The binder covers a largely nonpolar surface of a deazaflavin-dependent nitroreductase family protein, where a methionine-rich helix lies beside loops and strands, with lysines and arginines along the rim.

Target sequence: MTQNQQVGKRKPGTPGALSRWMQQKMNARMNRKIRRGHGKFMKMDVLILNTVGRRSGQPRETPVAWFGDGEDAWLIVASGGGSRHPDWHVNLMAHPDRASVELPGRDTVPVTPYVLDGAERERAWKSITAAQPRYEKYQNNSDREYPVVRLTPR

Starting minibinder, 64 residues: DEEDEDEDEREFLREMEKEIKLVKKLLERTGADPEFVEEVVRILRRQLKNFLRGFDVNEDEEDD

A model of the two together, with the target as the first chain:
């Protein structure tokens, strides 16, 4: 049975559809935990980032780890997505006025994103990697510099 | 506190492994080639590992 084309029209198993299905499952499970008030995972603080799709405008909700930046800001790191930035980063940059966050067990907060650069990014990166050394390992194994995005309440 | 967080992590991984095993079983029931089934499982486990790095490997909507 080397030929599965006729059998597989609806099969989960195409790389793109399977990848999307798996991502949706992982996101949904993590988001449920966050909404129930569980704000830590792998010793990181987690929140739900709400964006809208760049072209589709459809709502997207993505769990992300966050780091503090003073009193009223959250830092997030675009470390997923392989050689490209994660889809949430693309969506966030395309529709920054449609972004919000949900902290564990709390109401949604509208936010304005700002991609850090220069000395500001360098300082944030040092703080992030001091708190979670795993991010240094991730960056060392990647060909792209991870964006560090500051979210502030709007 | 930290013990509760470790249990949450293990539970998450356990639940996602159940989903991977379900996909494996479904492919096997359709008569898929065993090497293809193993490749699919390997891809899903890699995606789970990468999720733990950034929580989002690829949402991939065709938002282009």
């Amino acid at each position: 049975m080397t030929q599965n084309q006729q059998v597989g029209k609806r099969k989960p198993g195409t790389p793109g559809a399977l990848s999307r299905w798996m991502q949706q499952k992982m996101n949904a499970r993590m988001n449920r935990k966050i909404r129930r008030g569980h704000g830590k995972f792998m010793k990181m603080d987690v929140l739900i980032l709400n964006t809208v799709g760049r072209r589709s405008g459809q709502p997207r909700e993505t769990p992300v780890a966050w780091f503090g930046d003073g009193e009223d800001a959250w830092l997030i790191v675009a470390s997923g997505g392989g050689s490209r930035h994660p889809d949430w980063h693309v969506n966030l940059m395309a529709h920054p006025d449609r972004a919000s966050v949900e902290l564990p067990g709390r109401d949604t907060v509208p936010v304005t994103p700002y991609v850090l650069d220069g000395a500001e990014r360098e300082r944030a990166w040092k703080s992030i990697t001091a708190a979670q050394p795993r991010y240094e390992k991730y960056q060392n194994n990647s060909d792209r510099e991870y964006p560090v995005v500051r979210l502030t309440p709007r | 506190d930290e013990e509760d967080e470790d249990e949450d992590e293990r539970e998450f991984l356990r639940e996602m492994e159940k989903e991977i095993k379900l996909v494996k079983k479904l492919l096997e029931r359709t008569g898929a080639d065993p090497e293809f089934v193993e490749e699919v499982v390997r891809i899903l486990r890699r995606q789970l590992k990468n999720f733990l790095r950034g929580f989002d490997v690829n949402e991939d909507e065709e938002d282009d």

Every effect reported here rests on how a structure prediction model rates the interface, so structures and outcomes alike are computed rather than measured. Each variant alters the binder and is compared with the running best, initially the starting design.

Changing V to N at position 57 is predicted to be harmless. In the binder's tail, V57 forms a backbone hydrogen bond with target G81, whereas N57 only grazes target Q23. A new hydrogen bond from binder Q47 to target Q23 may offset the loss. The change is not kept.

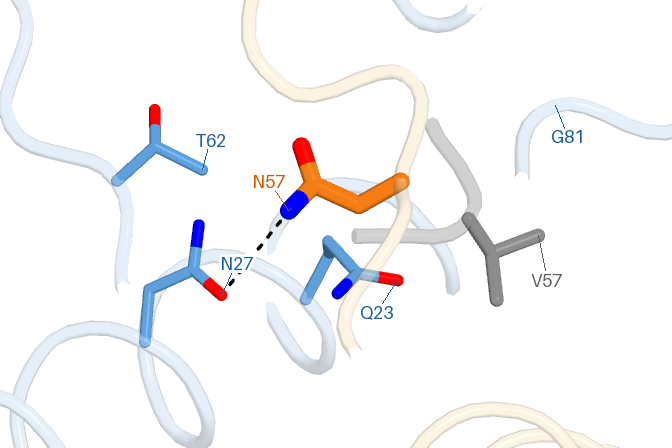
V to N at position 57, with the old side chain gray, the new one orange and target Q23, N27 and G81 blue. Throughout, dashed lines are the polar contacts of just the one model drawn; some don't hold up in repeat predictions, and the text doesn't count them.

For F to E at position 12, the predicted effect is negative. From the first helix, F12 lies against target M26, R29, M30 and F41. Glutamate still touches F41 and forms salt bridges with target R29 and K33, but leaves both methionines. The charge pairs apparently cannot replace that nonpolar contact, and F12 stays.

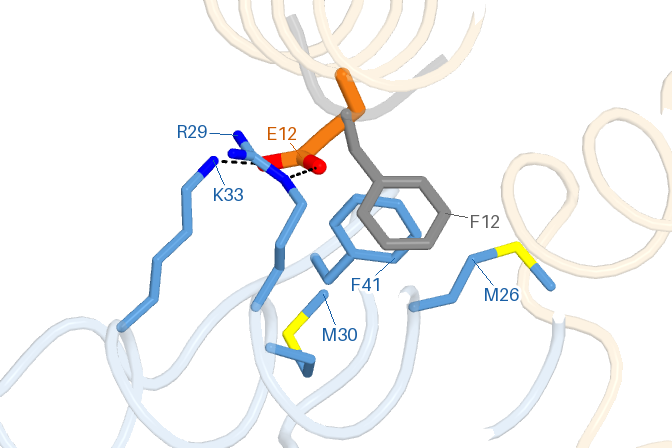
F to E at position 12, with target M26, R29, M30, K33 and F41.

The change from E to D at position 5 leaves the modelled interaction about as strong. This first-helix residue trades target K40 for M42 and K43, hydrogen bonding to the K43 backbone. The exchange along this target loop seems even, and E5 is retained.

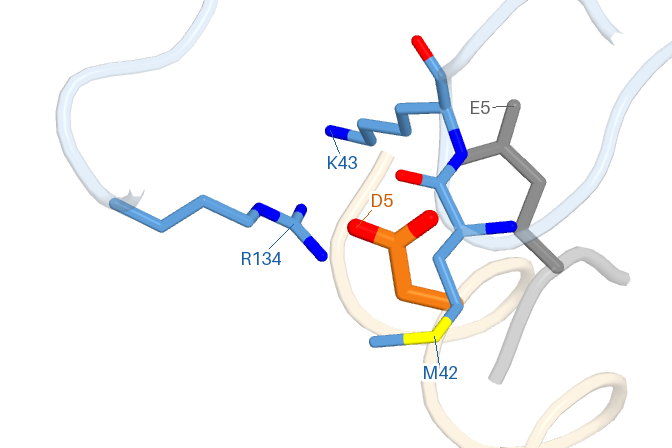
E to D at position 5, with the old binder laid onto the new pose beside target M42, K43 and R134.

A variant combining E to S at position 9 with E to R at position 62 has a neutral predicted effect. In the first helix, serine keeps target F41 but loses M42, while the tail arginine gives up a salt bridge to target R20. The binder shifts, and its I43 meets target P15 and L18, perhaps compensating. Neither change is adopted.

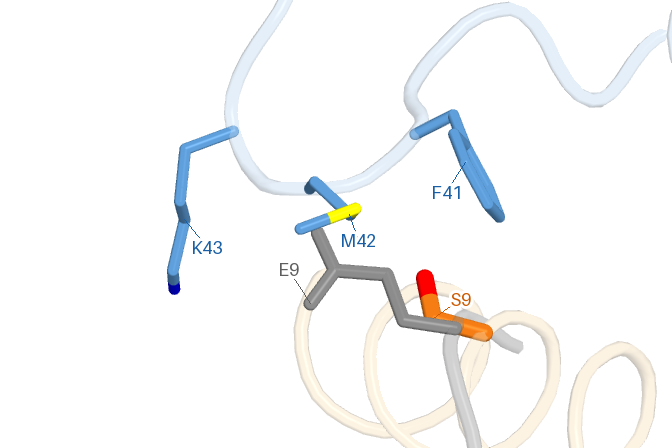
E to S at position 9, with target F41, M42 and K43.

Changing E to D at position 9 is predicted to stabilize the complex. Aspartate preserves the contacts with target F41 and M42 and adds a hydrogen bond to the M42 backbone, while binder E2 gains a salt bridge to target K43. The shorter side chain probably places its carboxylate better against this loop. This variant becomes the running best.

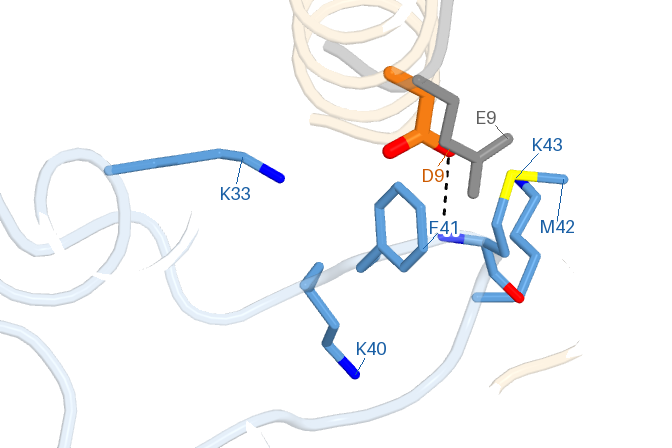
E to D at position 9, with target K40, F41, M42 and K43.

With L to A at position 48, the modelled interaction gets much weaker. L48, in the second helix, rests against target M26, whereas alanine scarcely reaches M26 or M22. The binder shifts and loses its salt bridge to target K43. Leucine's bulk likely helps seat the helix on the methionines, and it is retained.

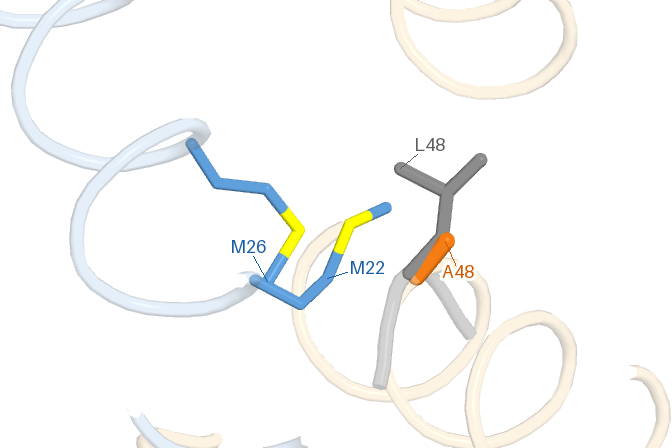
L to A at position 48, with target M22 and M26.

Together, G to T at position 54 and F to L at position 55 are predicted to be helpful. In the running best, both residues follow the second helix and only skim the target. T54 now contacts target Y138, while L55 settles against target F41, V46 and P63 and hydrogen bonds through its backbone to target Q23. Leucine may fit this nonpolar patch more readily, although phenylalanine reaches it in the starting design and neither change is tested alone. Both are carried forward.

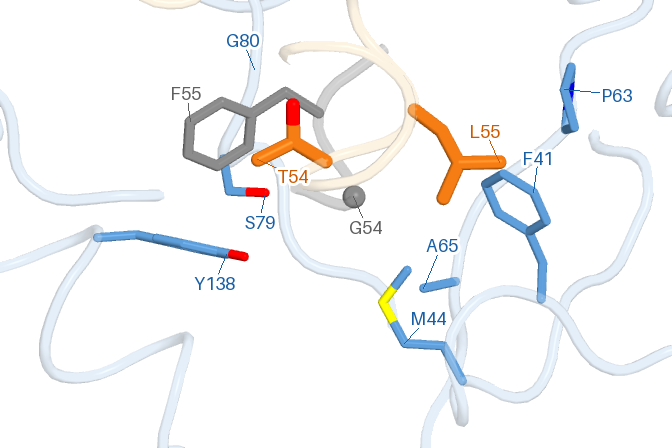
G to T at position 54 and F to L at position 55, with target F41, P63, G80 and Y138.

Pairing M to K at position 16 with L to E at position 55 is predicted to destabilize the complex greatly. In the first helix, lysine keeps target M26 but exchanges R29 for M22. E55 leaves the nonpolar patch for target G80 and Y138, and the binder shifts. Both changes bring charge to hydrophobic surfaces, so either could be responsible, and both are discarded.

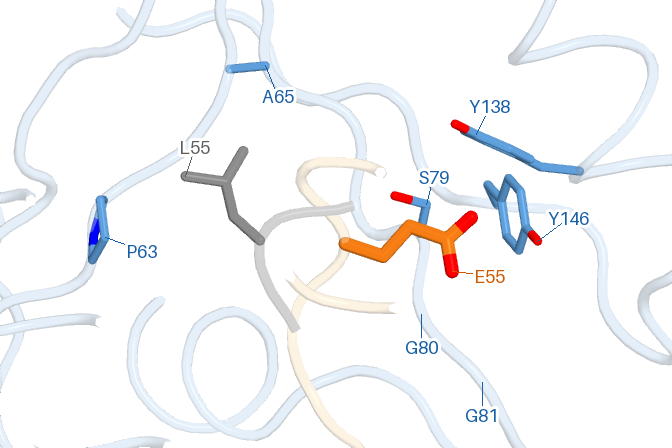
L to E at position 55, with target P63, A65, G80 and Y138.

The predicted effect of F to R at position 12 with E to D at position 59 is strongly negative. The binder can no longer be placed reliably, so its new contacts are unknown. Beforehand, F12 sits among target M26, R29, M30 and F41, while E59 in the tail has no consistent partner, which points tentatively to position 12. The running best stands.

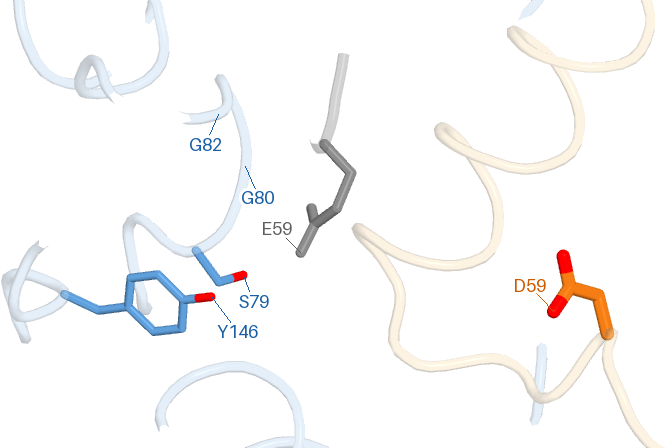
E to D at position 59, with the variant laid onto the earlier design's pose near target S79, G80 and G82.

On its own, F to R at position 12 is predicted to be very harmful. Again no reliable placement emerges, so this change suffices for a large loss. Arginine removes the aromatic ring from target M26, M30 and F41, and may also be repelled by target R29 and K33. With either charge disfavored here, F12 stays.

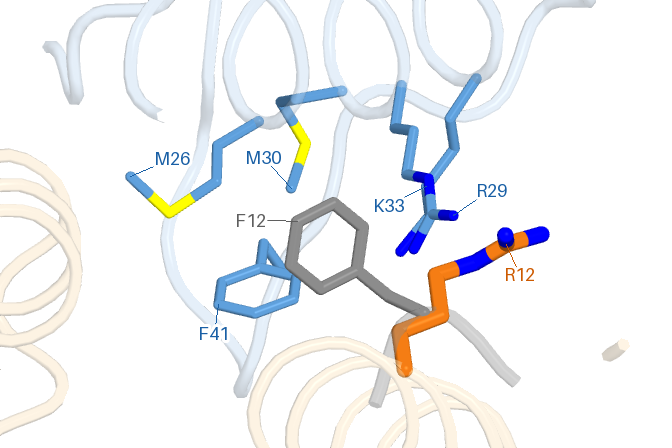
F to R at position 12, with target M26, R29, M30, K33 and F41.

Changing L to M at position 52 makes little predicted difference. Both side chains reach from the second helix to target F41 and M42, suggesting that a similarly sized nonpolar residue serves equally well. L52 remains.

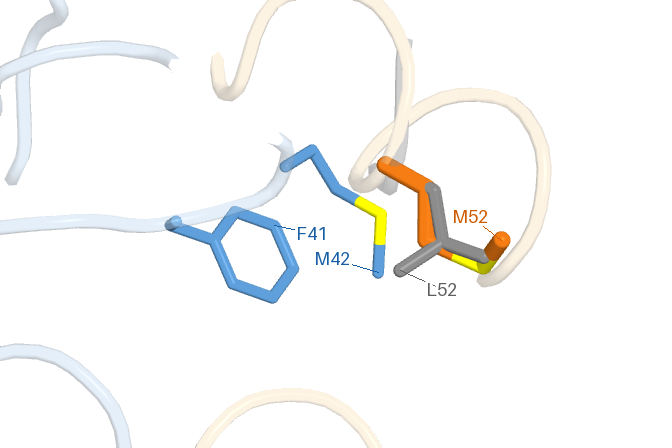
L to M at position 52, with target F41 and M42.

With L to M at position 55, the modelled interaction holds steady. Methionine keeps leucine's contacts and extends to target V64 and A65, while binder E15 loses its salt bridge to target R29. The patch appears to accept either aliphatic side chain without rewarding extra reach, and L55 is kept.

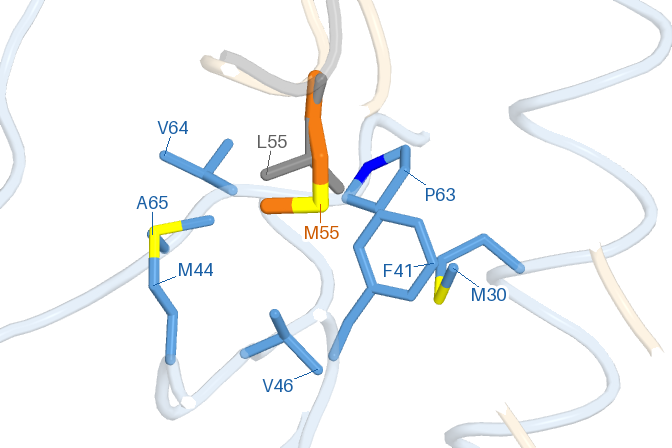
L to M at position 55, with target F41, V46, P63, V64 and A65.

A variant with V to L at position 40 is predicted to be harmless. The larger second-helix side chain adds target P15 to its contact with L18. Elsewhere, the binder regains a hydrogen bond to target S19 but loses a salt bridge to target R29. These differences may cancel, and V40 stays.

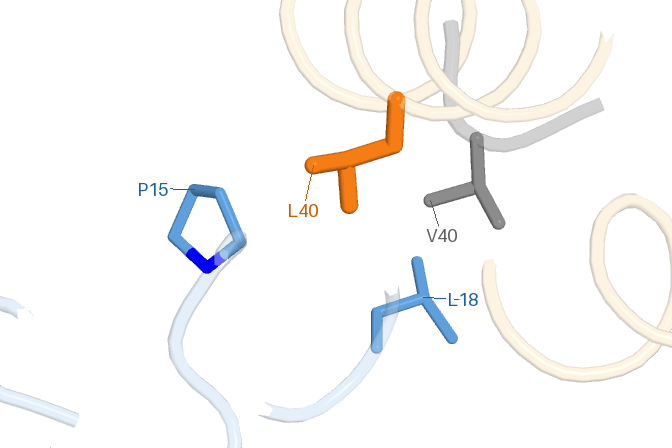
V to L at position 40, with target P15 and L18.

For D to S at position 1, the predicted effect is positive. Neither residue has a lasting contact with the target. Far along the chain, binder N58 gains a hydrogen bond to target S19 and contact with G81, but the contacts do not explain how the change helps. S1 joins the running best.

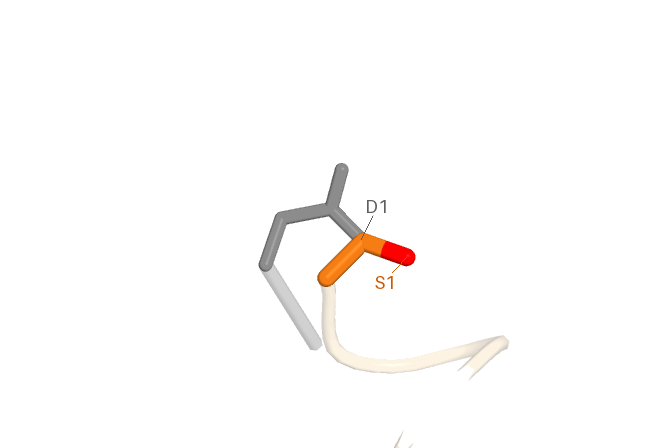
D to S at position 1, with no target residue close enough to be drawn.

Changing D to E at position 8 has a neutral predicted effect. In the first helix, aspartate hydrogen bonds to target H38, whereas the longer glutamate lies against target K33 and H38 without that bond. The two arrangements seem comparable, and D8 is retained.

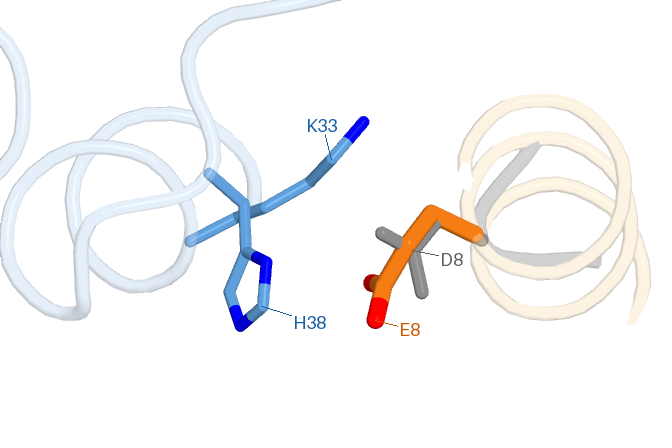
D to E at position 8, with target K33 and H38.

With V to P at position 57 and N to P at position 58, the modelled interaction gets stronger. V57 touches target S19, Q23 and M26; P57 keeps contact with Q23 and forms a backbone hydrogen bond with target G81. P58 gives up asparagine's hydrogen bonds to target S19, G81 and G82. Elsewhere, binder I43 gains target P15, binder F51 gains target P63, and binder Q47 bonds to the target S19 backbone. Proline restricts the backbone and may hold the tail in a favorable shape, though neither change can be credited separately. Both are kept.

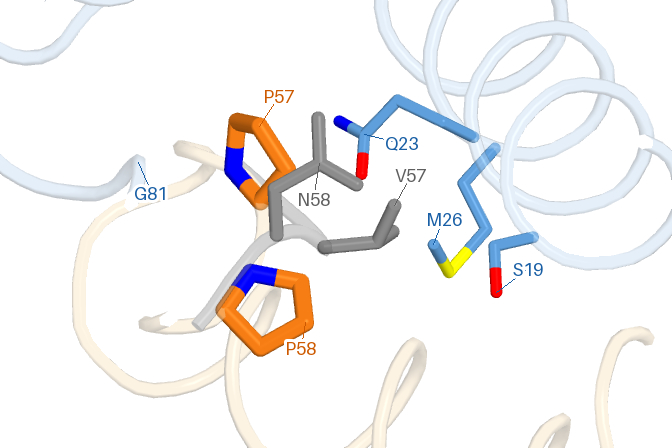
V to P at position 57 and N to P at position 58, with target S19, Q23, M26 and G81.

This variant is the overall best, carrying S1, D9, T54, L55, P57 and P58. Its interface is confidently modelled, and its predicted interaction is far stronger than that of the starting design.

Final sequence: SEEDEDEDDREFLREMEKEIKLVKKLLERTGADPEFVEEVVRILRRQLKNFLRTLDPPEDEEDD

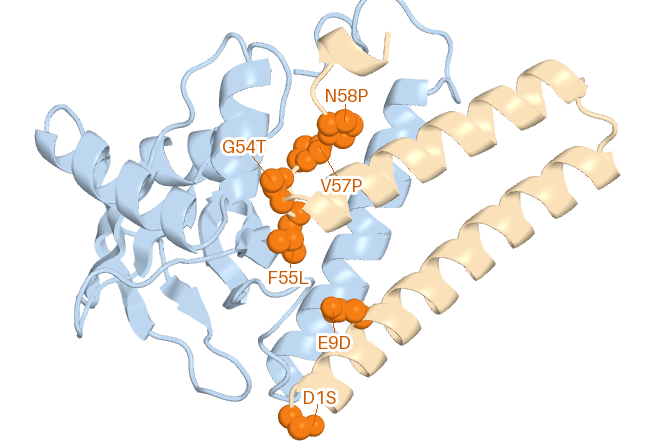
The whole final complex, with the target pale blue, the binder pale orange and side chains that differ from the start as orange spheres.

The predictions favor a binder with a substantial nonpolar center: an aromatic F12 against target M26, M30 and F41, a full-sized L48 against target M26, and leucine or methionine at positions 52 and 55 over target F41 and its neighbors. Binder M16, I20, V40, I43, L44 and F51 extend this face along the target helix, although most are untested individually.

At the edges, the predictions favor a short acid at position 9 that bonds to the target M42 backbone, T54 together with L55, and paired prolines at positions 57 and 58. Serine at position 1 is also favored, for unclear reasons, while positions 5 and 8 accept either acid. The changes to avoid are charge at position 12, even when it offers salt bridges, shrinking position 48 to alanine, and introducing charges at positions 16 and 55 together.